Fitting a nanobody to a HicB family protein

Nonpolar groups gain from being buried, while charged groups give up water reluctantly and need a partner in return. A binder to this site on the HicB family protein from Adineta steineri has to manage both, because strands carrying aromatic and sulfur-containing side chains lie alongside helices and loops rich in acids.

Here is the target: MSFLNNRDISKISLKDNKYHIPFIYNTDEDGYYYGCYRDRFFDIRGCVQGETPEELLKQCYESFTLCMEGQKQVPFNVNDLENVVIFDIIECKTEEEEDLASDMEKAGKGFEEIIEALNR

And here is the starting nanobody, a 119-residue VHH: QVQLVESGGGLVQAGGSLRLSCAASGYIRSIFTMGWYRQAPGKERELVAGIYRPFGYTYYADSVKGRFTISRDNAKNTVYLQMNSLKPEDTAVYYCAAEPRRGNGPTYWGQGTQVTVSS

Backbone model:
Amino acid sequence: MSFLNNRDISKISLKDNKYHIPFIYNTDEDGYYYGCYRDRFFDIRGCVQGETPEELLKQCYESFTLCMEGQKQVPFNVNDLENVVIFDIIECKTEEEEDLASDMEKAGKGFEEIIEALNR
Amino acid sequence: QVQLVESGGGLVQAGGSLRLSCAASGYIRSIFTMGWYRQAPGKERELVAGIYRPFGYTYYADSVKGRFTISRDNAKNTVYLQMNSLKPEDTAVYYCAAEPRRGNGPTYWGQGTQVTVSS
Repeated sequence: MSFLNNRDISKISLKDNKYHIPFIYNTDEDGYYYGCYRDRFFDIRGCVQGETPEELLKQCYESFTLCMEGQKQVPFNVNDLENVVIFDIIECKTEEEEDLASDMEKAGKGFEEIIEALNR
Repeated sequence: QVQLVESGGGLVQAGGSLRLSCAASGYIRSIFTMGWYRQAPGKERELVAGIYRPFGYTYYADSVKGRFTISRDNAKNTVYLQMNSLKPEDTAVYYCAAEPRRGNGPTYWGQGTQVTVSS
């Protein structure tokens, strides 16, 4: 993975002094939760699974922390990510919603656009 | 209980292209990722590219970004690796691999297919 040591961190976008990452999740046939996030500024993505939504979110923070530990320049404290990073939750209830949300994210649509498309 | 069968390897001149295929059978609902690893003589097996079964998100080793593309055909339970602009250093045995749900890395492996890039 090519980490972006020449990125201009002054261009990072924050909302209410927090860094927002969209996270799309669903539930499989066996009742396990699964989801993926993609951060476009650092070009990092992670897919996680768990038995509860709380476990999913914990896995997201752990995944993102590991990716950020490889970066040479980090604009926030990686040991305190839960206070500076917010995963914007996009819940999918069907495979059709999952496909729509993921296709929109891959096409560069943001959290608000995706939520509106899912009638959320 | 998952079987993986690769195909599409061969000999190609530098700058050429190949497409590898990997068909999965058995309990494929347990698969979380599918992808490709390669091993050159005297080197450790390394990740080339992968795809998460949910959402279809892809990832690549830096050495192949922009040249290789991983894709899937869910109807055939098949994953493809399109390899363009091949270099002699891409010469290796390419393995299809699958990581199960709740796994910590790939557990299922194909037999491998040889890719040889001549200068």

Every structure and binding verdict below comes from computation, and none from experiment. Each round makes substitutions in the parent sequence, meaning the best nanobody so far, and is judged against it. Residues are numbered sequentially along each chain, without an antibody numbering scheme.

Does combining p.Phe32Ile, p.Phe55Gln and p.Thr58Ile sacrifice binding strength? Prediction: yes, a great deal of it. In the parent, Phe32 of CDR1 rests on the target's strand residues Cys47, Val48 and Gln49. Phe55 of CDR2 lies between target strands (Ile24, Tyr34 to Cys36) and a helix (Glu98, Ser102), and Thr58 has a backbone hydrogen bond with target Arg45. The variant has no reliable pose. Losing both rings may strip away nonpolar surface, but the blame cannot be divided.

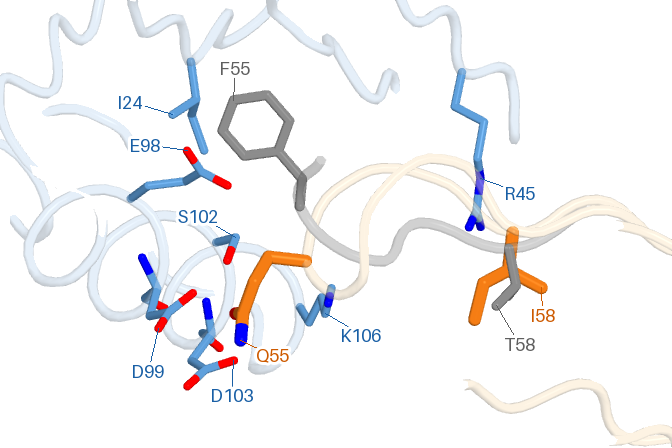
p.Phe55Gln and p.Thr58Ile laid onto the parent's pose near target Ile24, Arg45 and Glu98, with old side chains gray, new ones orange and target residues blue. Only one of the repeated predictions is pictured each time, with dashes for its possible hydrogen bonds; the description keeps to bonds found in a majority of the models.

How do p.Tyr27Phe and p.Thr58Arg change affinity for the target? Prediction: they probably lower it. Tyr27 in CDR1 has no lasting target contact in the parent, whereas Thr58 bonds with target Arg45. An arginine there could repel Arg45, though that is a guess, since two residues change and the model cannot place the variant confidently.

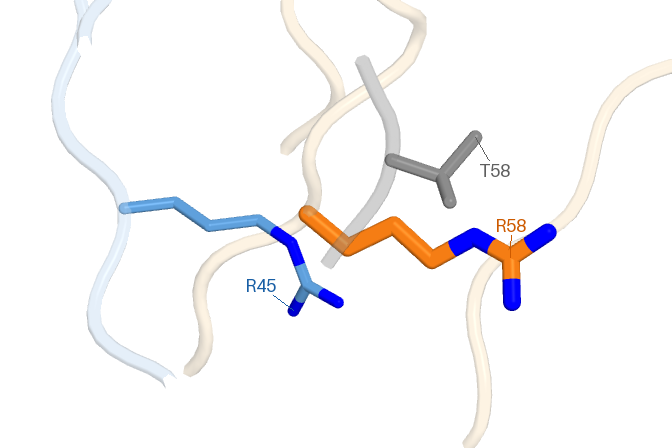
p.Thr58Arg beside target Arg45.

Does p.Pro54Ile confer improved recognition of the target? Prediction: no, recognition worsens. Pro54 in CDR2 sits against target Tyr34, and with isoleucine the docking becomes uncertain. A larger, wholly nonpolar side chain may fit this spot poorly.

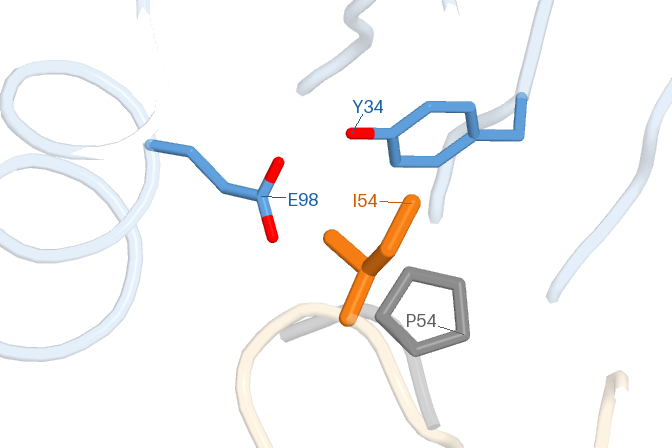
p.Pro54Ile laid onto the parent's pose, with target Tyr34 and Glu98.

Will the target be bound less tightly after p.Phe32Ile and p.Arg101Trp? Prediction: yes, much less tightly. Arg101 in CDR3 forms salt bridges with target Asp28 and Asp30, which a bulky, neutral tryptophan cannot reproduce. Phe32 also loses the ring that lies over target Cys47. No dependable pose emerges, and either change could be responsible.

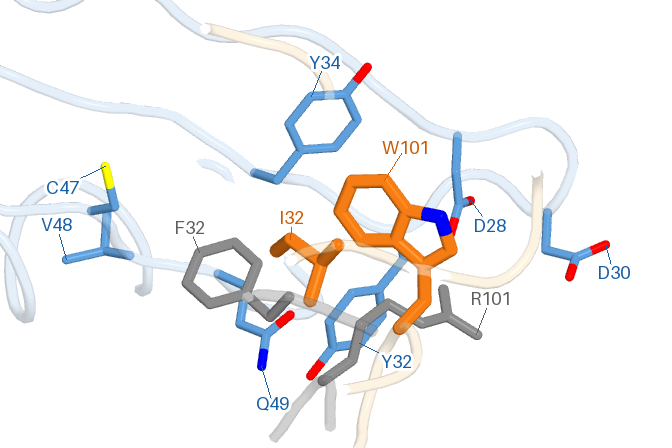
p.Arg101Trp and p.Phe32Ile among target Asp28, Asp30, Cys47 and Gln49.

Does p.Phe32Tyr sacrifice binding strength? Prediction: yes, strength is lost. The substitution adds only a hydroxyl to the ring that covers target Cys47 to Gln49, yet the model no longer settles on a pose. The patch may lack room for that group, or a partner to replace its water.

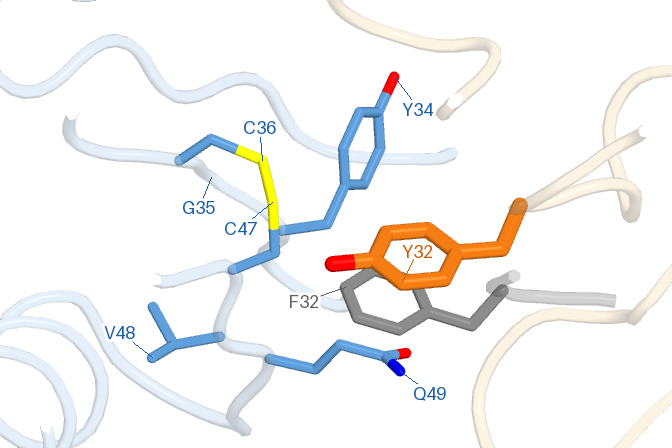
p.Phe32Tyr with target Tyr34, Cys36, Cys47 and Gln49.

How do p.Tyr52Ser, p.Pro54Thr and p.Phe55Tyr change affinity? Prediction: they probably reduce it. In the parent's CDR2, Tyr52 covers target Cys47, Pro54 meets target Tyr34, and Phe55 lies between strands and helix. The variant shrinks the first and makes the others more polar. With its position on the target unresolved, no single substitution can be faulted.

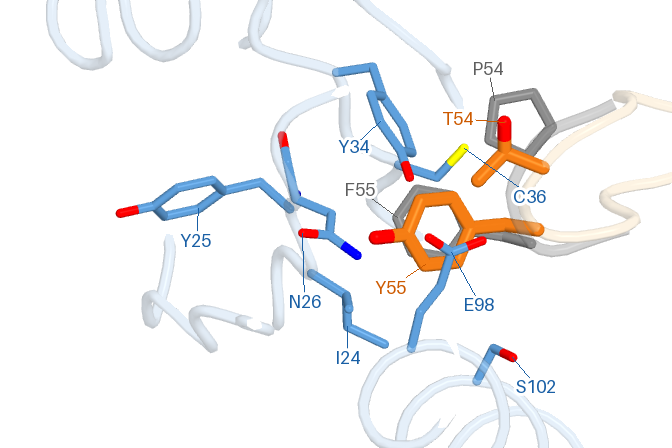
p.Phe55Tyr and p.Pro54Thr laid onto the parent's pose near target Ile24, Tyr34 and Glu98.

Do p.Tyr52Ser, p.Phe55Asn and p.Arg102Tyr improve recognition? Prediction: no, it becomes far worse. Small polar groups replace the CDR2 rings that cover target Cys47, Ile24 and Cys36, and CDR3 loses the arginine at its backbone hydrogen bond with target Gln49. Reduced nonpolar burial is a plausible cause, but there is no trustworthy complex to inspect.

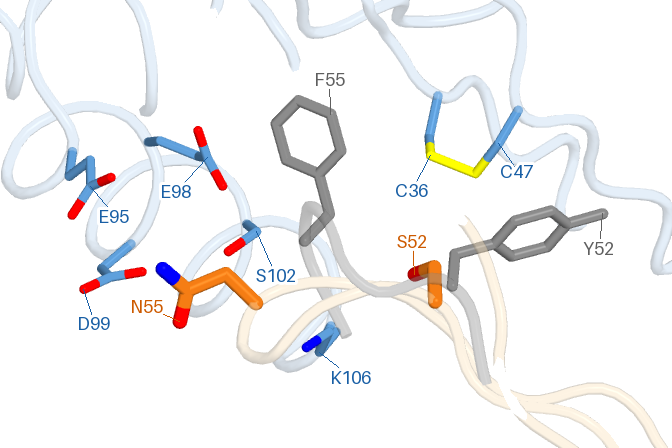
p.Phe55Asn and p.Tyr52Ser laid onto the parent's pose near target Cys36, Cys47 and Glu98.

Will binding be looser after p.Tyr52Thr and p.Thr58Ile? Prediction: yes, it loosens. Threonine has less reach than the Tyr52 ring that meets target Cys47, and isoleucine adds bulk at the bond with target Arg45. Either might matter, and the pose is again uncertain.

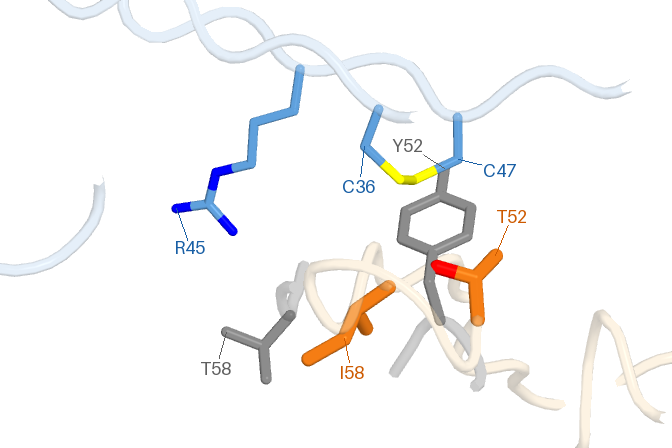
p.Tyr52Thr and p.Thr58Ile with target Cys36, Arg45 and Cys47.

Do p.Phe32Lys and p.Gly103Leu cost binding strength? Prediction: yes, heavily. Lysine puts a charge where Phe32 lies on the uncharged target stretch from Cys47 to Gln49, while leucine enlarges a CDR3 glycine that only grazes Gln49. No convincing pose results. Burying the charge could be costly, although leucine may contribute. The starting nanobody remains the parent sequence.

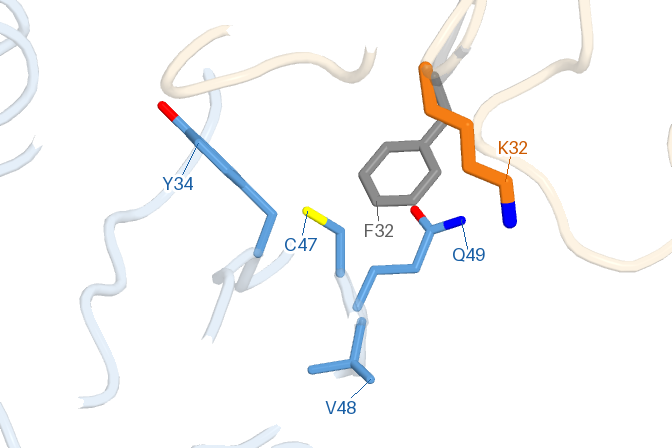
p.Phe32Lys laid onto the parent's pose, with target Tyr34, Cys47 and Gln49.

How does p.Phe55Met change affinity? Prediction: it probably raises it. Met55 keeps phenylalanine's packing against target Ile24, Cys36, Glu98 and Ser102, and the backbone hydrogen bond with Lys106. It gives up target Tyr25, Tyr34 and Gly35, along with the backbone bond to Glu98. Those losses hardly explain a gain, but a flexible nonpolar chain may fit between strands and helix more comfortably than a rigid ring. This variant becomes the parent sequence.

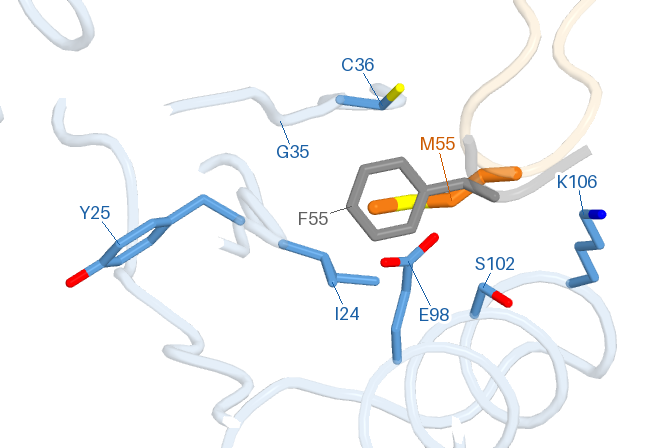
p.Phe55Met among target Ile24, Cys36, Glu98, Ser102 and Lys106.

Does p.Tyr57Leu confer improved recognition? Prediction: no, recognition worsens sharply. Tyr57 in CDR2 lies against target Cys36, Arg38, Arg45, Cys47 and Lys106, and hydrogen-bonds to Glu105. Leucine is shorter and has no hydroxyl, and the variant finds no clear pose. In this parent, the reach to the target's helix may be important.

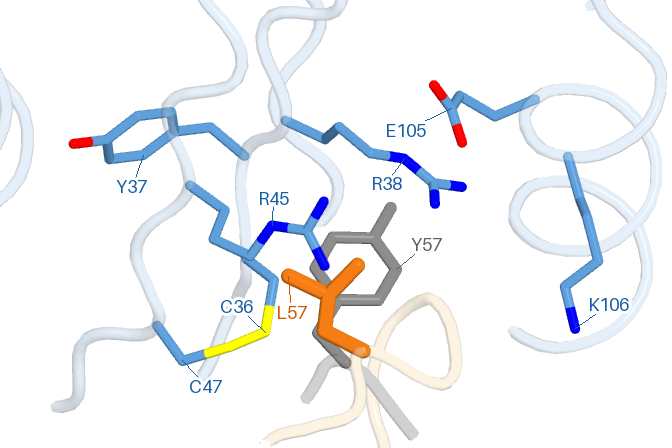
p.Tyr57Leu with target Cys36, Arg38, Arg45, Cys47 and Glu105.

Will the target be bound less tightly after p.Ile28Thr together with p.Tyr57Leu? Prediction: yes, less tightly. This time there is a pose to read. Leu57 keeps the target's strand residues Cys36, Arg38, Arg45 and Cys47 but loses Glu105 and Lys106. Met55 also lets go of target Ser102 and Lys106, and a new salt bridge from nanobody Arg53 to target Glu98 apparently fails to compensate. Position 28 in CDR1 has no steady contact either way, so the contacts do not explain why the loss is milder than with leucine alone.

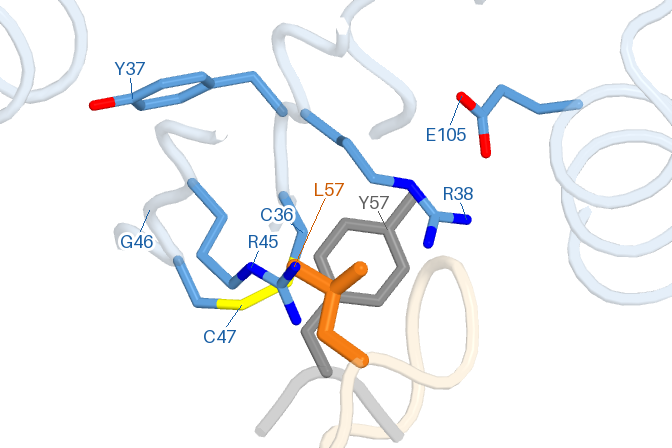
p.Tyr57Leu near target Cys36, Arg38, Arg45, Gly46 and Cys47.

Does combining p.Pro54Thr, p.Tyr57Leu and p.Arg101Ala sacrifice binding strength? Prediction: no, strength improves. The nanobody shifts on the target. Where proline met target Tyr34 and Cys36, Thr54 meets Ile24, Gly35 and Cys36, and hydrogen-bonds to Glu98 through both side chain and backbone. Leu57 again holds only the strands. Ala101 trades the salt bridges with target Asp28 and Asp30 for packing on Tyr34 and a backbone bond with Gln49. Nanobody Phe32 moves from target Cys47 and Val48 to Tyr34 and Cys36.

Threonine's bond to the helix may make up for the one tyrosine provided, which would explain why leucine is now tolerated. The credit belongs to the combination, and all three substitutions enter the parent sequence.

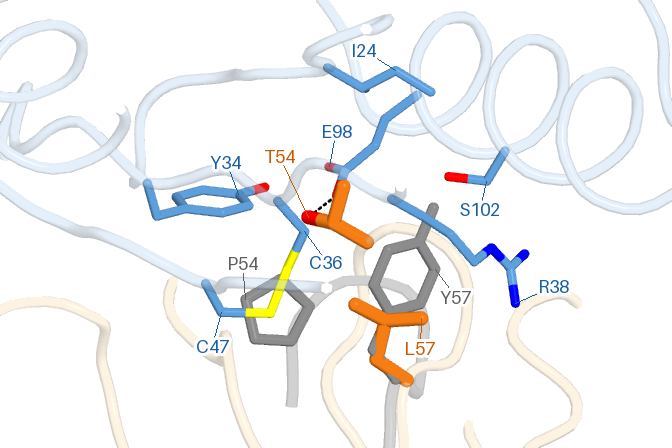
p.Tyr57Leu and p.Pro54Thr with target Ile24, Cys36, Arg38, Cys47 and Glu98.

How does p.Ser30Asp change affinity? Prediction: it probably lowers it a great deal. Ser30 in CDR1 brushes target Asp28 and Glu29. Aspartate makes no lasting contact, and the pose shifts. Repulsion between neighboring acids is the natural inference.

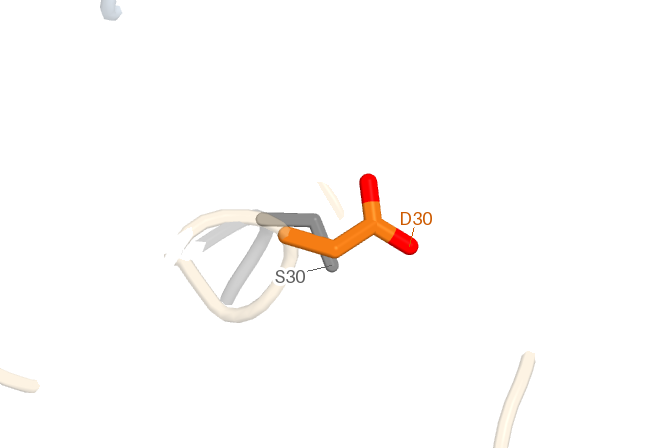
p.Ser30Asp with the parent laid onto the new pose, and no target residue close enough to draw.

Do p.Ile28Thr and p.Gly103Lys confer improved recognition? Prediction: yes, recognition improves. Gly103 is only just within reach of target Gln49, whereas Lys103 extends to a salt bridge with Glu55 on a target helix. Thr28 drops isoleucine's glancing contact with target Glu95, but neighboring Arg29 now pairs with that acid, and Phe32 regains target Cys47. Better charge pairing is a likely reason, though neither substitution is isolated. Both carry forward.

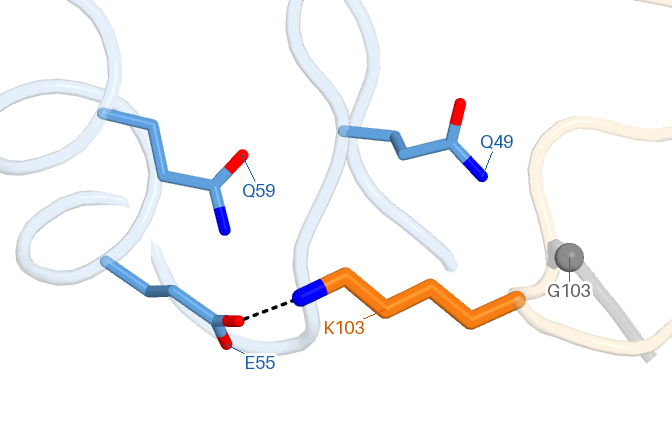
p.Gly103Lys with target Gln49, Glu55 and Gln59.

Will the target be held less tightly after p.Thr33Ser? Prediction: yes, the hold weakens. Neither residue at this CDR1 position steadily touches the target, so the effect seems indirect. Nanobody Phe32 leaves target Cys36 and picks up Val48 and Gln49, Arg29 loses its salt bridge to target Glu95, and Arg53 leaves target Tyr34. Threonine's methyl group may help support the loops.

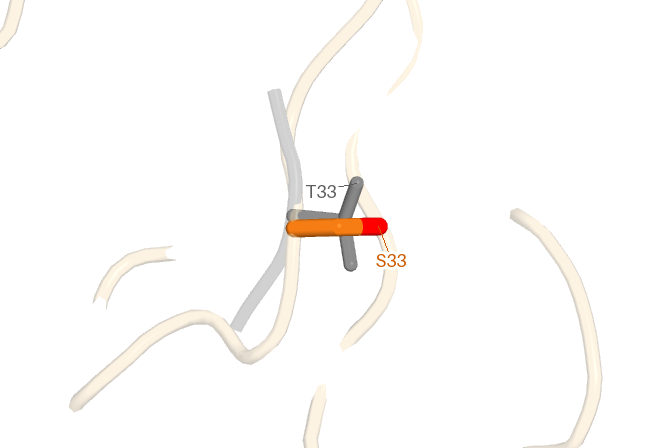
p.Thr33Ser, with no target residue close enough to draw.

Do p.Tyr52Leu and p.Pro100Ala sacrifice binding strength? Prediction: yes, severely. Tyr52 now spans target Cys36 and Cys47, while Pro100 in CDR3 merely skims target Gln49. The variant cannot be placed with confidence. Leucine may cover the cysteines less well than a flat ring, and alanine may loosen CDR3.

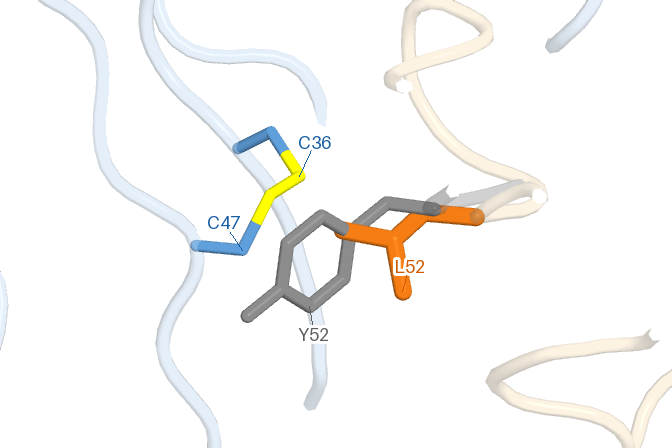
p.Tyr52Leu with target Cys36 and Cys47.

How do p.Met55Phe, p.Ala101Arg and p.Lys103Gly, each restoring a starting residue, change affinity? Prediction: they probably lower it substantially. Phe55 adds target Pro22 and Arg38 to methionine's contacts, and Arg101 adds a hydrogen bond to target Tyr34 and a salt bridge to Glu95. However, Gly103 cannot pair with target Glu55, Arg29 loses Glu95, and both Phe32 and Tyr52 come off target Cys36. The larger side chains may gain their contacts at their neighbors' expense.

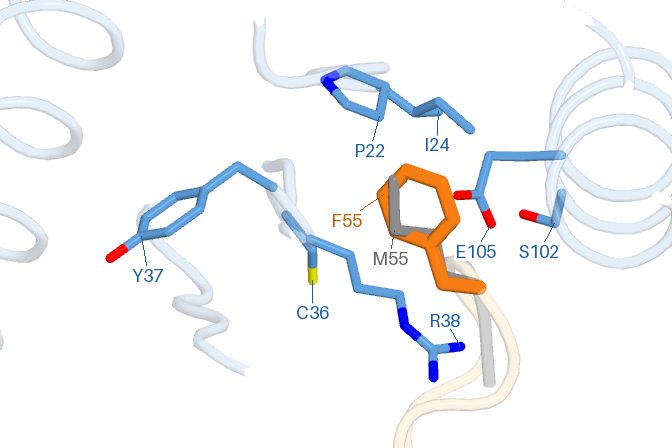
p.Met55Phe among target Pro22, Ile24, Cys36, Arg38 and Glu105.

The best design is therefore the parent sequence from round 15, carrying p.Ile28Thr, p.Pro54Thr, p.Phe55Met, p.Tyr57Leu, p.Arg101Ala and p.Gly103Lys. It is predicted to bind far better than the start, with a confidently modelled interface.

Its sequence is: QVQLVESGGGLVQAGGSLRLSCAASGYTRSIFTMGWYRQAPGKERELVAGIYRTMGLTYYADSVKGRFTISRDNAKNTVYLQMNSLKPEDTAVYYCAAEPARKNGPTYWGQGTQVTVSS

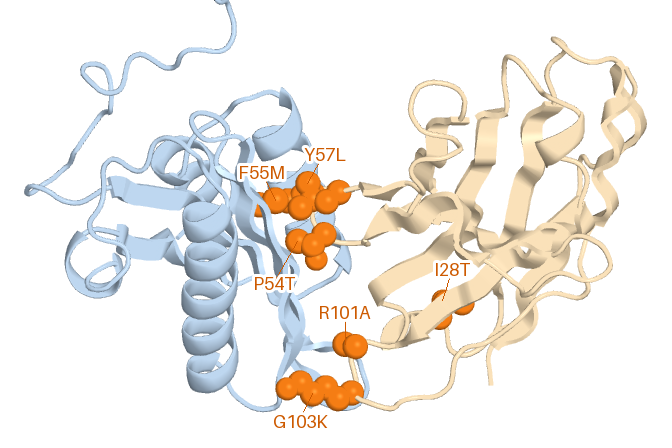
The final complex, with the target pale blue, the nanobody pale orange and side chains that differ from the start as orange spheres.

The predictions favor a nanobody that covers the target's strands, especially Ile24, Tyr34, Cys36 and Cys47, with uncharged side chains of matching shape. That means phenylalanine at nanobody position 32, tyrosine at 52 and flexible methionine at 55. Position 54 suits a small hydrogen-bond donor for target Glu98, and leucine at 57 is favored only in company with Thr54 and Ala101.

Around that core, the predictions favor positive charges facing the target's acids: nanobody Arg29 at Glu95, Arg53 at Glu95, Glu98 and Asp99, and Lys103 at Glu55. In the final model, nanobody Tyr27, Asn74 and Arg102 add hydrogen bonds to target Asp30, Asp99 and Tyr32, respectively.

In the nanobody, the predictions argue against an acid at 30, a hydroxyl on the ring at 32, serine at 33, isoleucine at 54, and leucine at 57 on its own. Replacing Tyr52 or Thr58, or putting polar residues at 55, also fares poorly, though these changes are only seen in combinations.